Mutations in an antibody Fv against an Immunity protein 35 domain

The target is the Immunity protein 35 domain-containing protein from Streptosporangiales.

Target sequence: MTATPREQSRTYLLGKLARELELRGINVELHINPTSLRVIVSGSAAETVECVDAADGWFYCWSWGDIVESADDPSAAADRILRSFGTPMPPPRPSLD

Starting Fv, numbered sequentially along each chain: VH: QVQLQESGPGLVKPSETLSLTCTVSGFSISNDYWHWVRQAPGKGLEWLGVINDSGRAKYNTPFTSRLTISVDTSKNQFSLKLSSVTAADTAVYYCARIRASQTPHWGQGTLVTVSS VL: EIVLTQSPDFQSVTPKEKVTITCRASQSVISFLHWYQQKPDQSPKLLIKHTTNLESGIPSRFSGSGSGTDFTLTINSLEAEDAATYYCQQNKGRQLTFGQGTKLEIK

Every structure described here, like every gain, loss or tie, is computed rather than measured.

Design 1. The starting Fv, as the first template, receives heavy-chain R56→D and light-chain S31→T. R56 rests against target M89, and S31 lies on target A55, hydrogen-bonding to its backbone. Following these mutations, the complex is predicted to be less stable, and neither is kept. D56 and T31 only graze the target, and heavy-chain contacts with target R93 disappear. Lost contact at either site could be responsible.

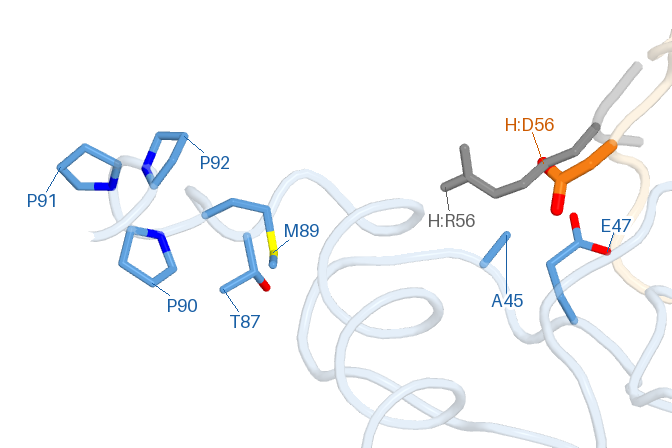
Heavy-chain R56→D near target A45, E47 and M89, with the old side chain gray, the new one orange and target residues blue. Here and below, any dashes link polar atoms that lie close in one sampled model; only those that persist from model to model count as bonds in the text.

Design 2. Heavy-chain S101→K accompanies light-chain I30→H. S101 hydrogen-bonds to target E50 through side chain and backbone, while I30 lies against target D56 and F59. The predicted effect on binding is strongly detrimental, so the template stands. K101 forms a salt bridge with target E7 but presses against target R10, and light-chain H30 makes little contact. Repulsion between positive charges may compound the lost packing.

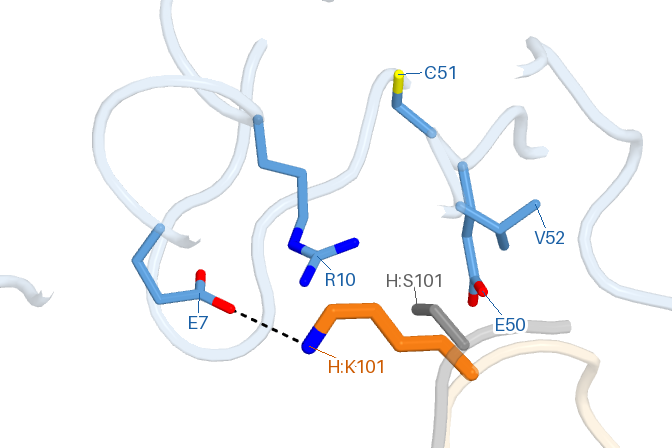
Heavy-chain S101→K with target E7, R10 and E50.

Design 3. The mutations are heavy-chain N52→I and R99→H. N52 hydrogen-bonds to target E47, and R99 forms a salt bridge with target E50. Against this target, the pair is computed to be unfavorable and is dropped. H99 offers E50 only a hydrogen bond, and neither I52 nor heavy-chain Y33 now bonds to E47. Both target carboxylates appear less well partnered.

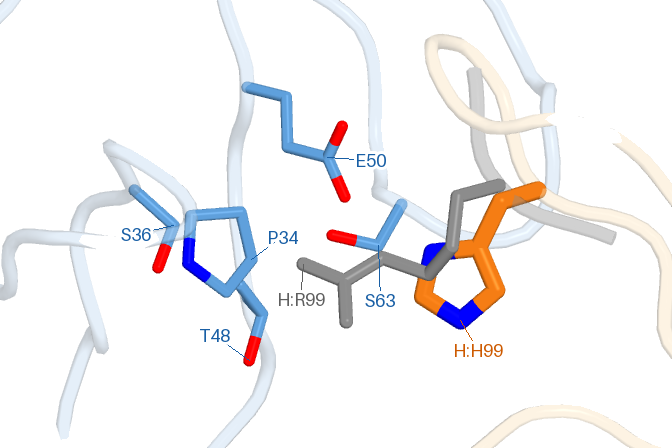
Heavy-chain R99→H with target P34, E50 and S63.

Design 4. Heavy-chain S101→R alone replaces the serine bonded to target E50. Predicted binding worsens, and the serine stays. R101 reaches target E7 for a salt bridge, but gives up hydrogen bonding to E50 and sits against target R10. As with lysine, the new ion pair apparently cannot repay the loss of the hydroxyl and the approach of like charges.

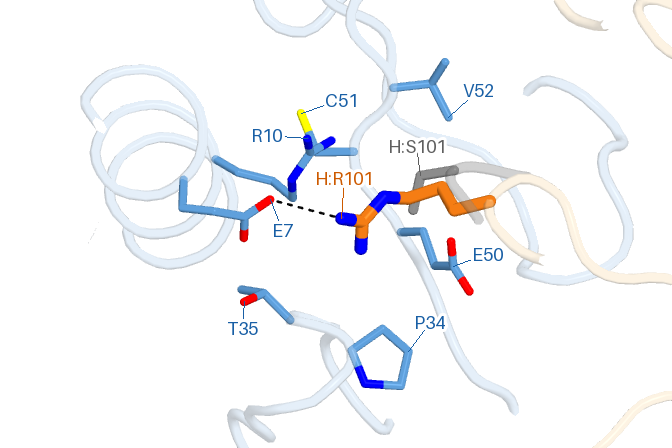
Heavy-chain S101→R with target E7, R10 and E50.

Design 5. Heavy-chain N52→D alters a partner of target E47, while heavy-chain K58→L replaces a lysine that only brushes target W64, M89 and P90. When these are introduced, the modelled complex is weaker, and the template is unchanged. L58 settles on target P90, but E47 again loses its bonds to heavy-chain positions 52 and 33. That shared loss may matter, and aspartate is generally a poor neighbor for glutamate.

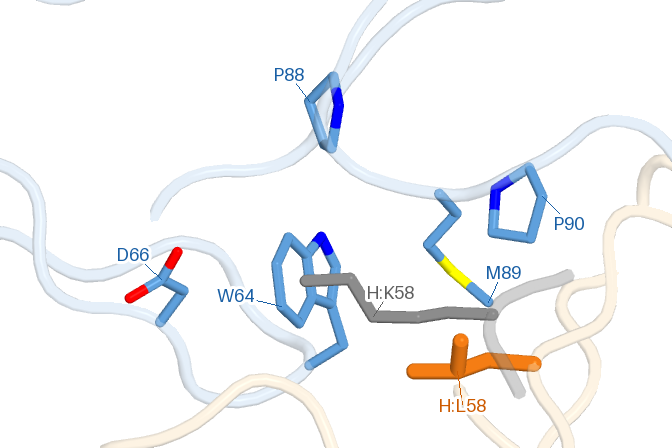
Heavy-chain K58→L with target W64, M89 and P90.

Design 6. Heavy-chain S54→V joins heavy-chain K58→R. S54 has no lasting target contact, and K58 only a marginal one. With these mutations, the Fv is predicted to bind more tightly, and it becomes the template. V54 rests on target S44, while R58 lies against target W64 and forms a salt bridge with target E47. Heavy-chain D53 also pairs with target R38. Added packing and charge complementarity probably help, though neither mutation can be credited alone.

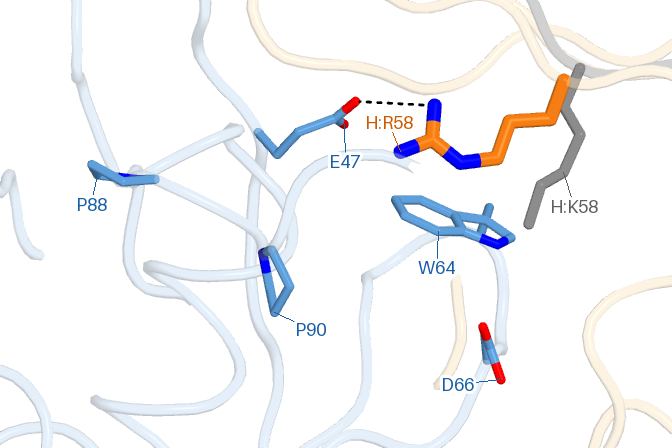
Heavy-chain K58→R with target E47, W64 and D66.

Design 7. Heavy-chain I98→T is paired with light-chain F32→Y. I98 skims target S63, whereas F32 nestles among target V52, A54, F59, C61 and I67. Following these mutations, the computed complex is less stable, and both are discarded. T98 has no steady contact, and Y32 lies only against target V52 and G65. The added hydroxyl may suit this nonpolar patch poorly, although T98 could share the blame.

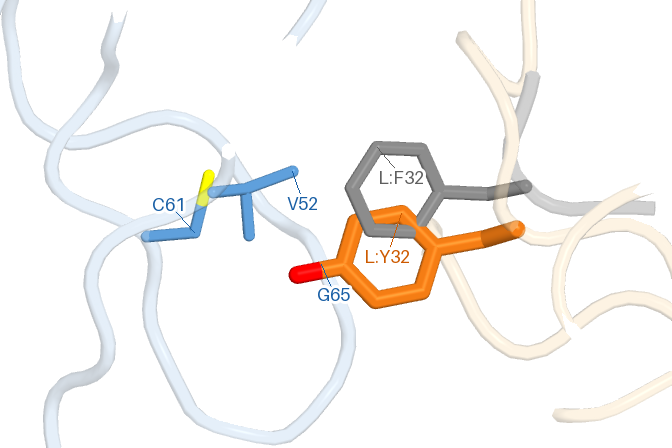
Light-chain F32→Y with target V52, C61 and G65, the old binder superimposed on the new pose.

Design 8. Heavy-chain V54→S removes the valine on target S44, and heavy-chain R99→S removes the arginine that pairs with target E50 and touches target S63. The predicted effect on binding is detrimental, so the template remains. S54 hydrogen-bonds to the backbone of target A46, but S99 hardly reaches its partners. The missing salt bridge and valine packing are both plausible causes.

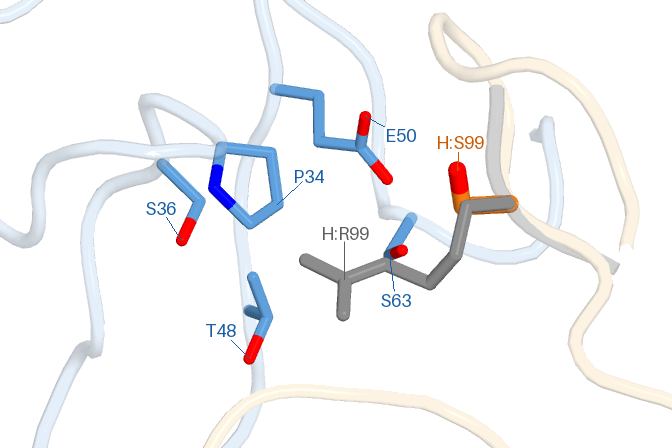
Heavy-chain R99→S with target S36, E50 and S63.

Design 9. Heavy-chain V54→Y and S101→N change the residues that contact target S44 and E50, respectively. Against the target, the pair has essentially no predicted effect and is not carried forward. Y54 spreads over target R38, S44 and A46. The uncharged N101 keeps hydrogen bonding to E50 and adds bonds to target R10 and the target C51 backbone. Reduced packing by heavy-chain R99 and A100 may offset these gains.

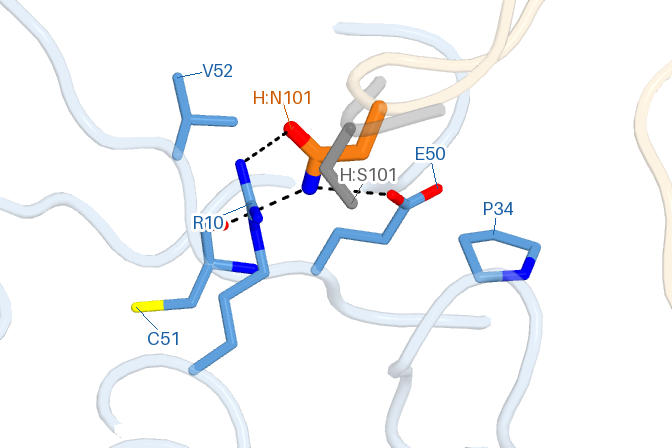
Heavy-chain S101→N with target R10, E50 and C51.

Design 10. Heavy-chain A100→H is the only mutation. The alanine touches target E50 and S63 and shares a backbone hydrogen bond with the latter. Predicted binding improves, making this the template. H100 preserves that bond, fits against target V52, C61, S63 and G65, and hydrogen-bonds to the G65 backbone. The ring seems to fill space that a methyl leaves empty, outweighing losses such as the bond from heavy-chain N52 to target E47.

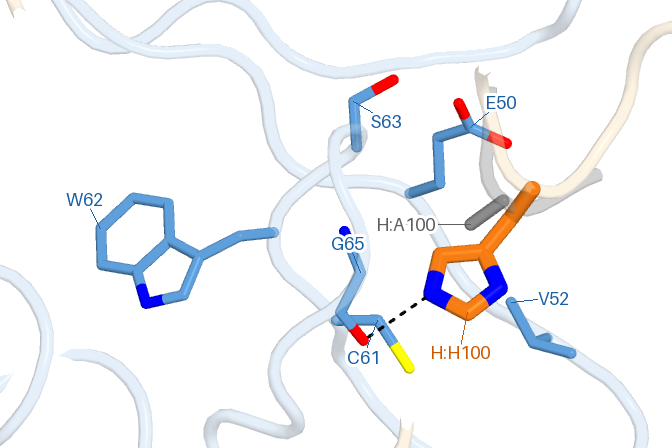
Heavy-chain A100→H with target V52, C61, S63 and G65.

Design 11. Heavy-chain Y33→W comes with heavy-chain R56→I. Y33 hydrogen-bonds to target E47 and the target T48 backbone while lying against target T48, S63 and W64. R56 by now forms a salt bridge with E47 and touches target A45 and F85. When the pair is introduced, the modelled complex is far weaker, and neither is retained. W33 still touches E47 and W64 and bonds to S63, but I56 makes scant contact. Depriving E47 of these polar partners is a likely cost.

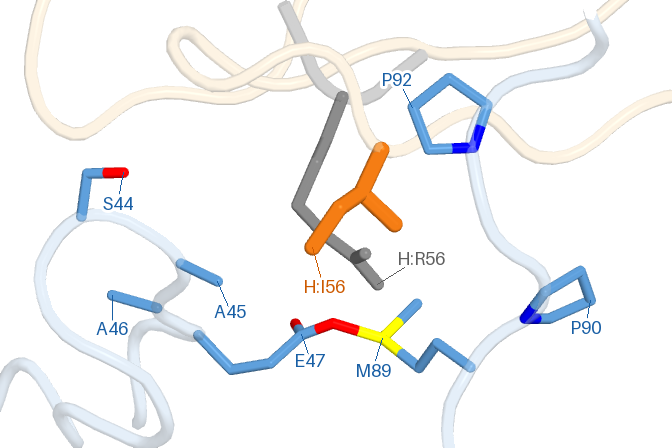
Heavy-chain R56→I with target A45, A46 and E47.

Design 12. Heavy-chain V54→S is combined with light-chain N91→S. V54 lies against target S44 and A46, and N91 against target G65. With these mutations, the Fv is expected to bind more loosely, and the template stands. S54 bonds to the A46 backbone, and light-chain S91 and G93 make backbone bonds with target D66. These apparently fail to replace the lost packing and the bond from heavy-chain R99 to target S63.

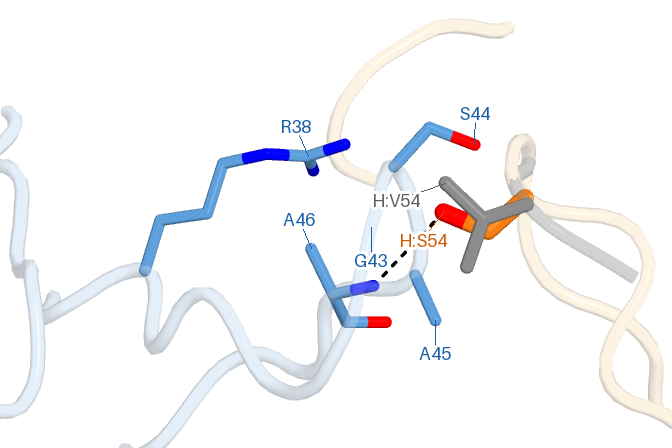
Heavy-chain V54→S with target S44, A45 and A46.

Design 13. The mutations are heavy-chain I98→M and light-chain K92→Y. I98 grazes target S63 and W64, while K92 rests on target I67 and shares a backbone bond with it. Following these changes, the complex is predicted to be more stable, and the design becomes the template. Y92 keeps the same contacts and M98 remains peripheral, but light-chain N91 and G93 gain backbone bonds with target D66. Similar bonds arise in design 12, so contacts alone do not explain the improvement.

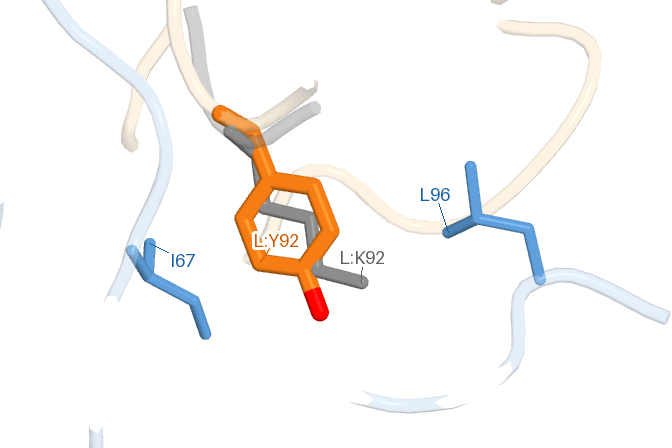
Light-chain K92→Y with target I67 and L96.

Design 14. Heavy-chain H100→A removes the ring lying on target V52, C61, S63 and G65, and heavy-chain S101→A removes the hydroxyl bonded to target E50. The computed effect on binding is severely detrimental, and both are rejected. Backbone bonds to S63 and E50 survive, but most side-chain contacts at these positions vanish. This suggests that the side chains supply much of the loop's contribution.

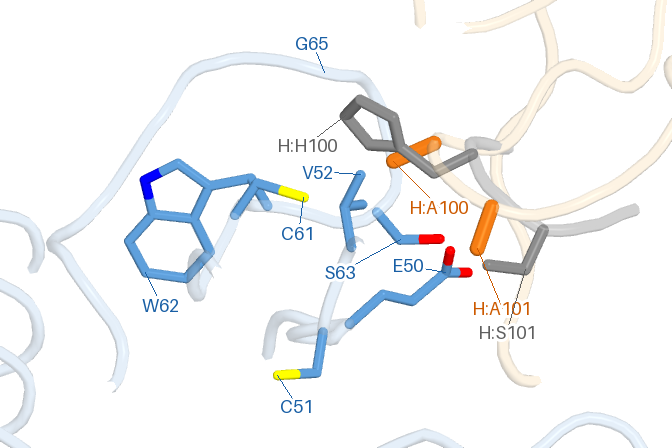
Heavy-chain H100→A and S101→A with target E50, V52, C61 and S63.

Design 15. Heavy-chain Y33→F and D53→W alter the tyrosine bonded to target E47 and T48 and the aspartate paired with target R38. Against the target, the combination is predicted to be highly unfavorable and is not kept. F33 retains the ring packing without the hydrogen bonds, and W53 only brushes R38 and T48. Aromatic bulk seems no substitute for these polar interactions, though the individual costs cannot be separated.

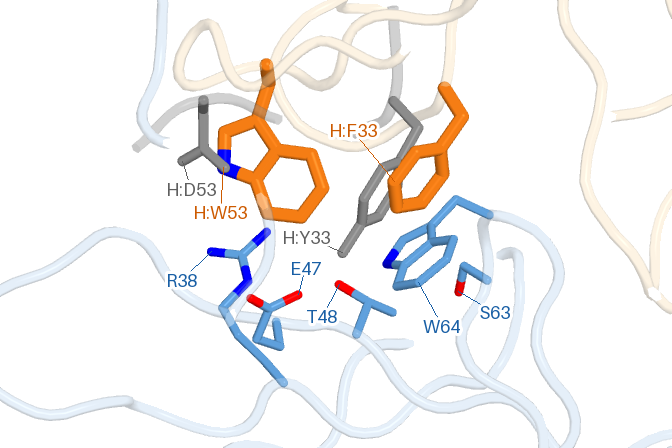
Heavy-chain Y33→F and D53→W with target R38, E47 and T48.

The best overall is design 13, predicted to bind far better than the starting Fv, with a confidently modelled interface. It carries heavy-chain S54→V, K58→R, I98→M and A100→H, plus light-chain K92→Y.

Final sequence: VH: QVQLQESGPGLVKPSETLSLTCTVSGFSISNDYWHWVRQAPGKGLEWLGVINDVGRARYNTPFTSRLTISVDTSKNQFSLKLSSVTAADTAVYYCARMRHSQTPHWGQGTLVTVSS VL: EIVLTQSPDFQSVTPKEKVTITCRASQSVISFLHWYQQKPDQSPKLLIKHTTNLESGIPSRFSGSGSGTDFTLTINSLEAEDAATYYCQQNYGRQLTFGQGTKLEIK

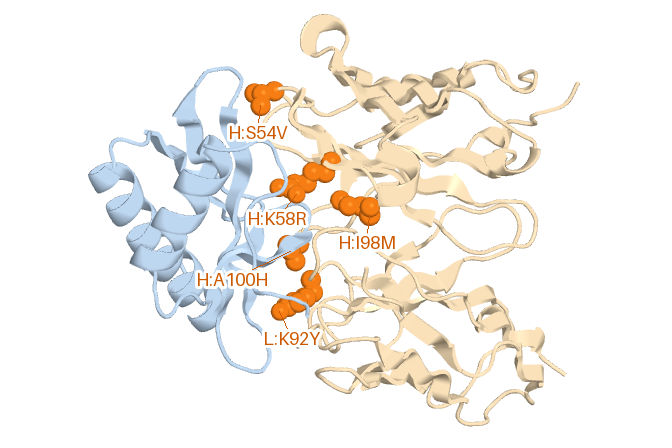
The whole final complex, with the target pale blue, the binder pale orange and side chains that differ from the start as orange spheres.

In the heavy chain, the predictions favor matched partners for the target's charges: Y33 and R56 for target E47, D53 for target R38, and R99 with a small, neutral hydrogen-bonding residue at 101 for target E50. They also favor close packing, with histidine at 100 against target V52, C61, S63 and G65, valine or perhaps tyrosine at 54 against target S44, and arginine at 58 against target W64. Only the histidine's benefit is shown in isolation.

In the light chain, they favor F32 on the nonpolar patch around target V52 and F59, and residues 91 to 93 pairing with the backbone of target D66 and I67. Light-chain Y92 is favored together with heavy-chain M98. The predictions argue against placing a positive charge at heavy-chain 101 beside target R10, shortening heavy-chain residues 99 or 100, and trading the polar partners of target E47 and R38 for hydrophobic side chains.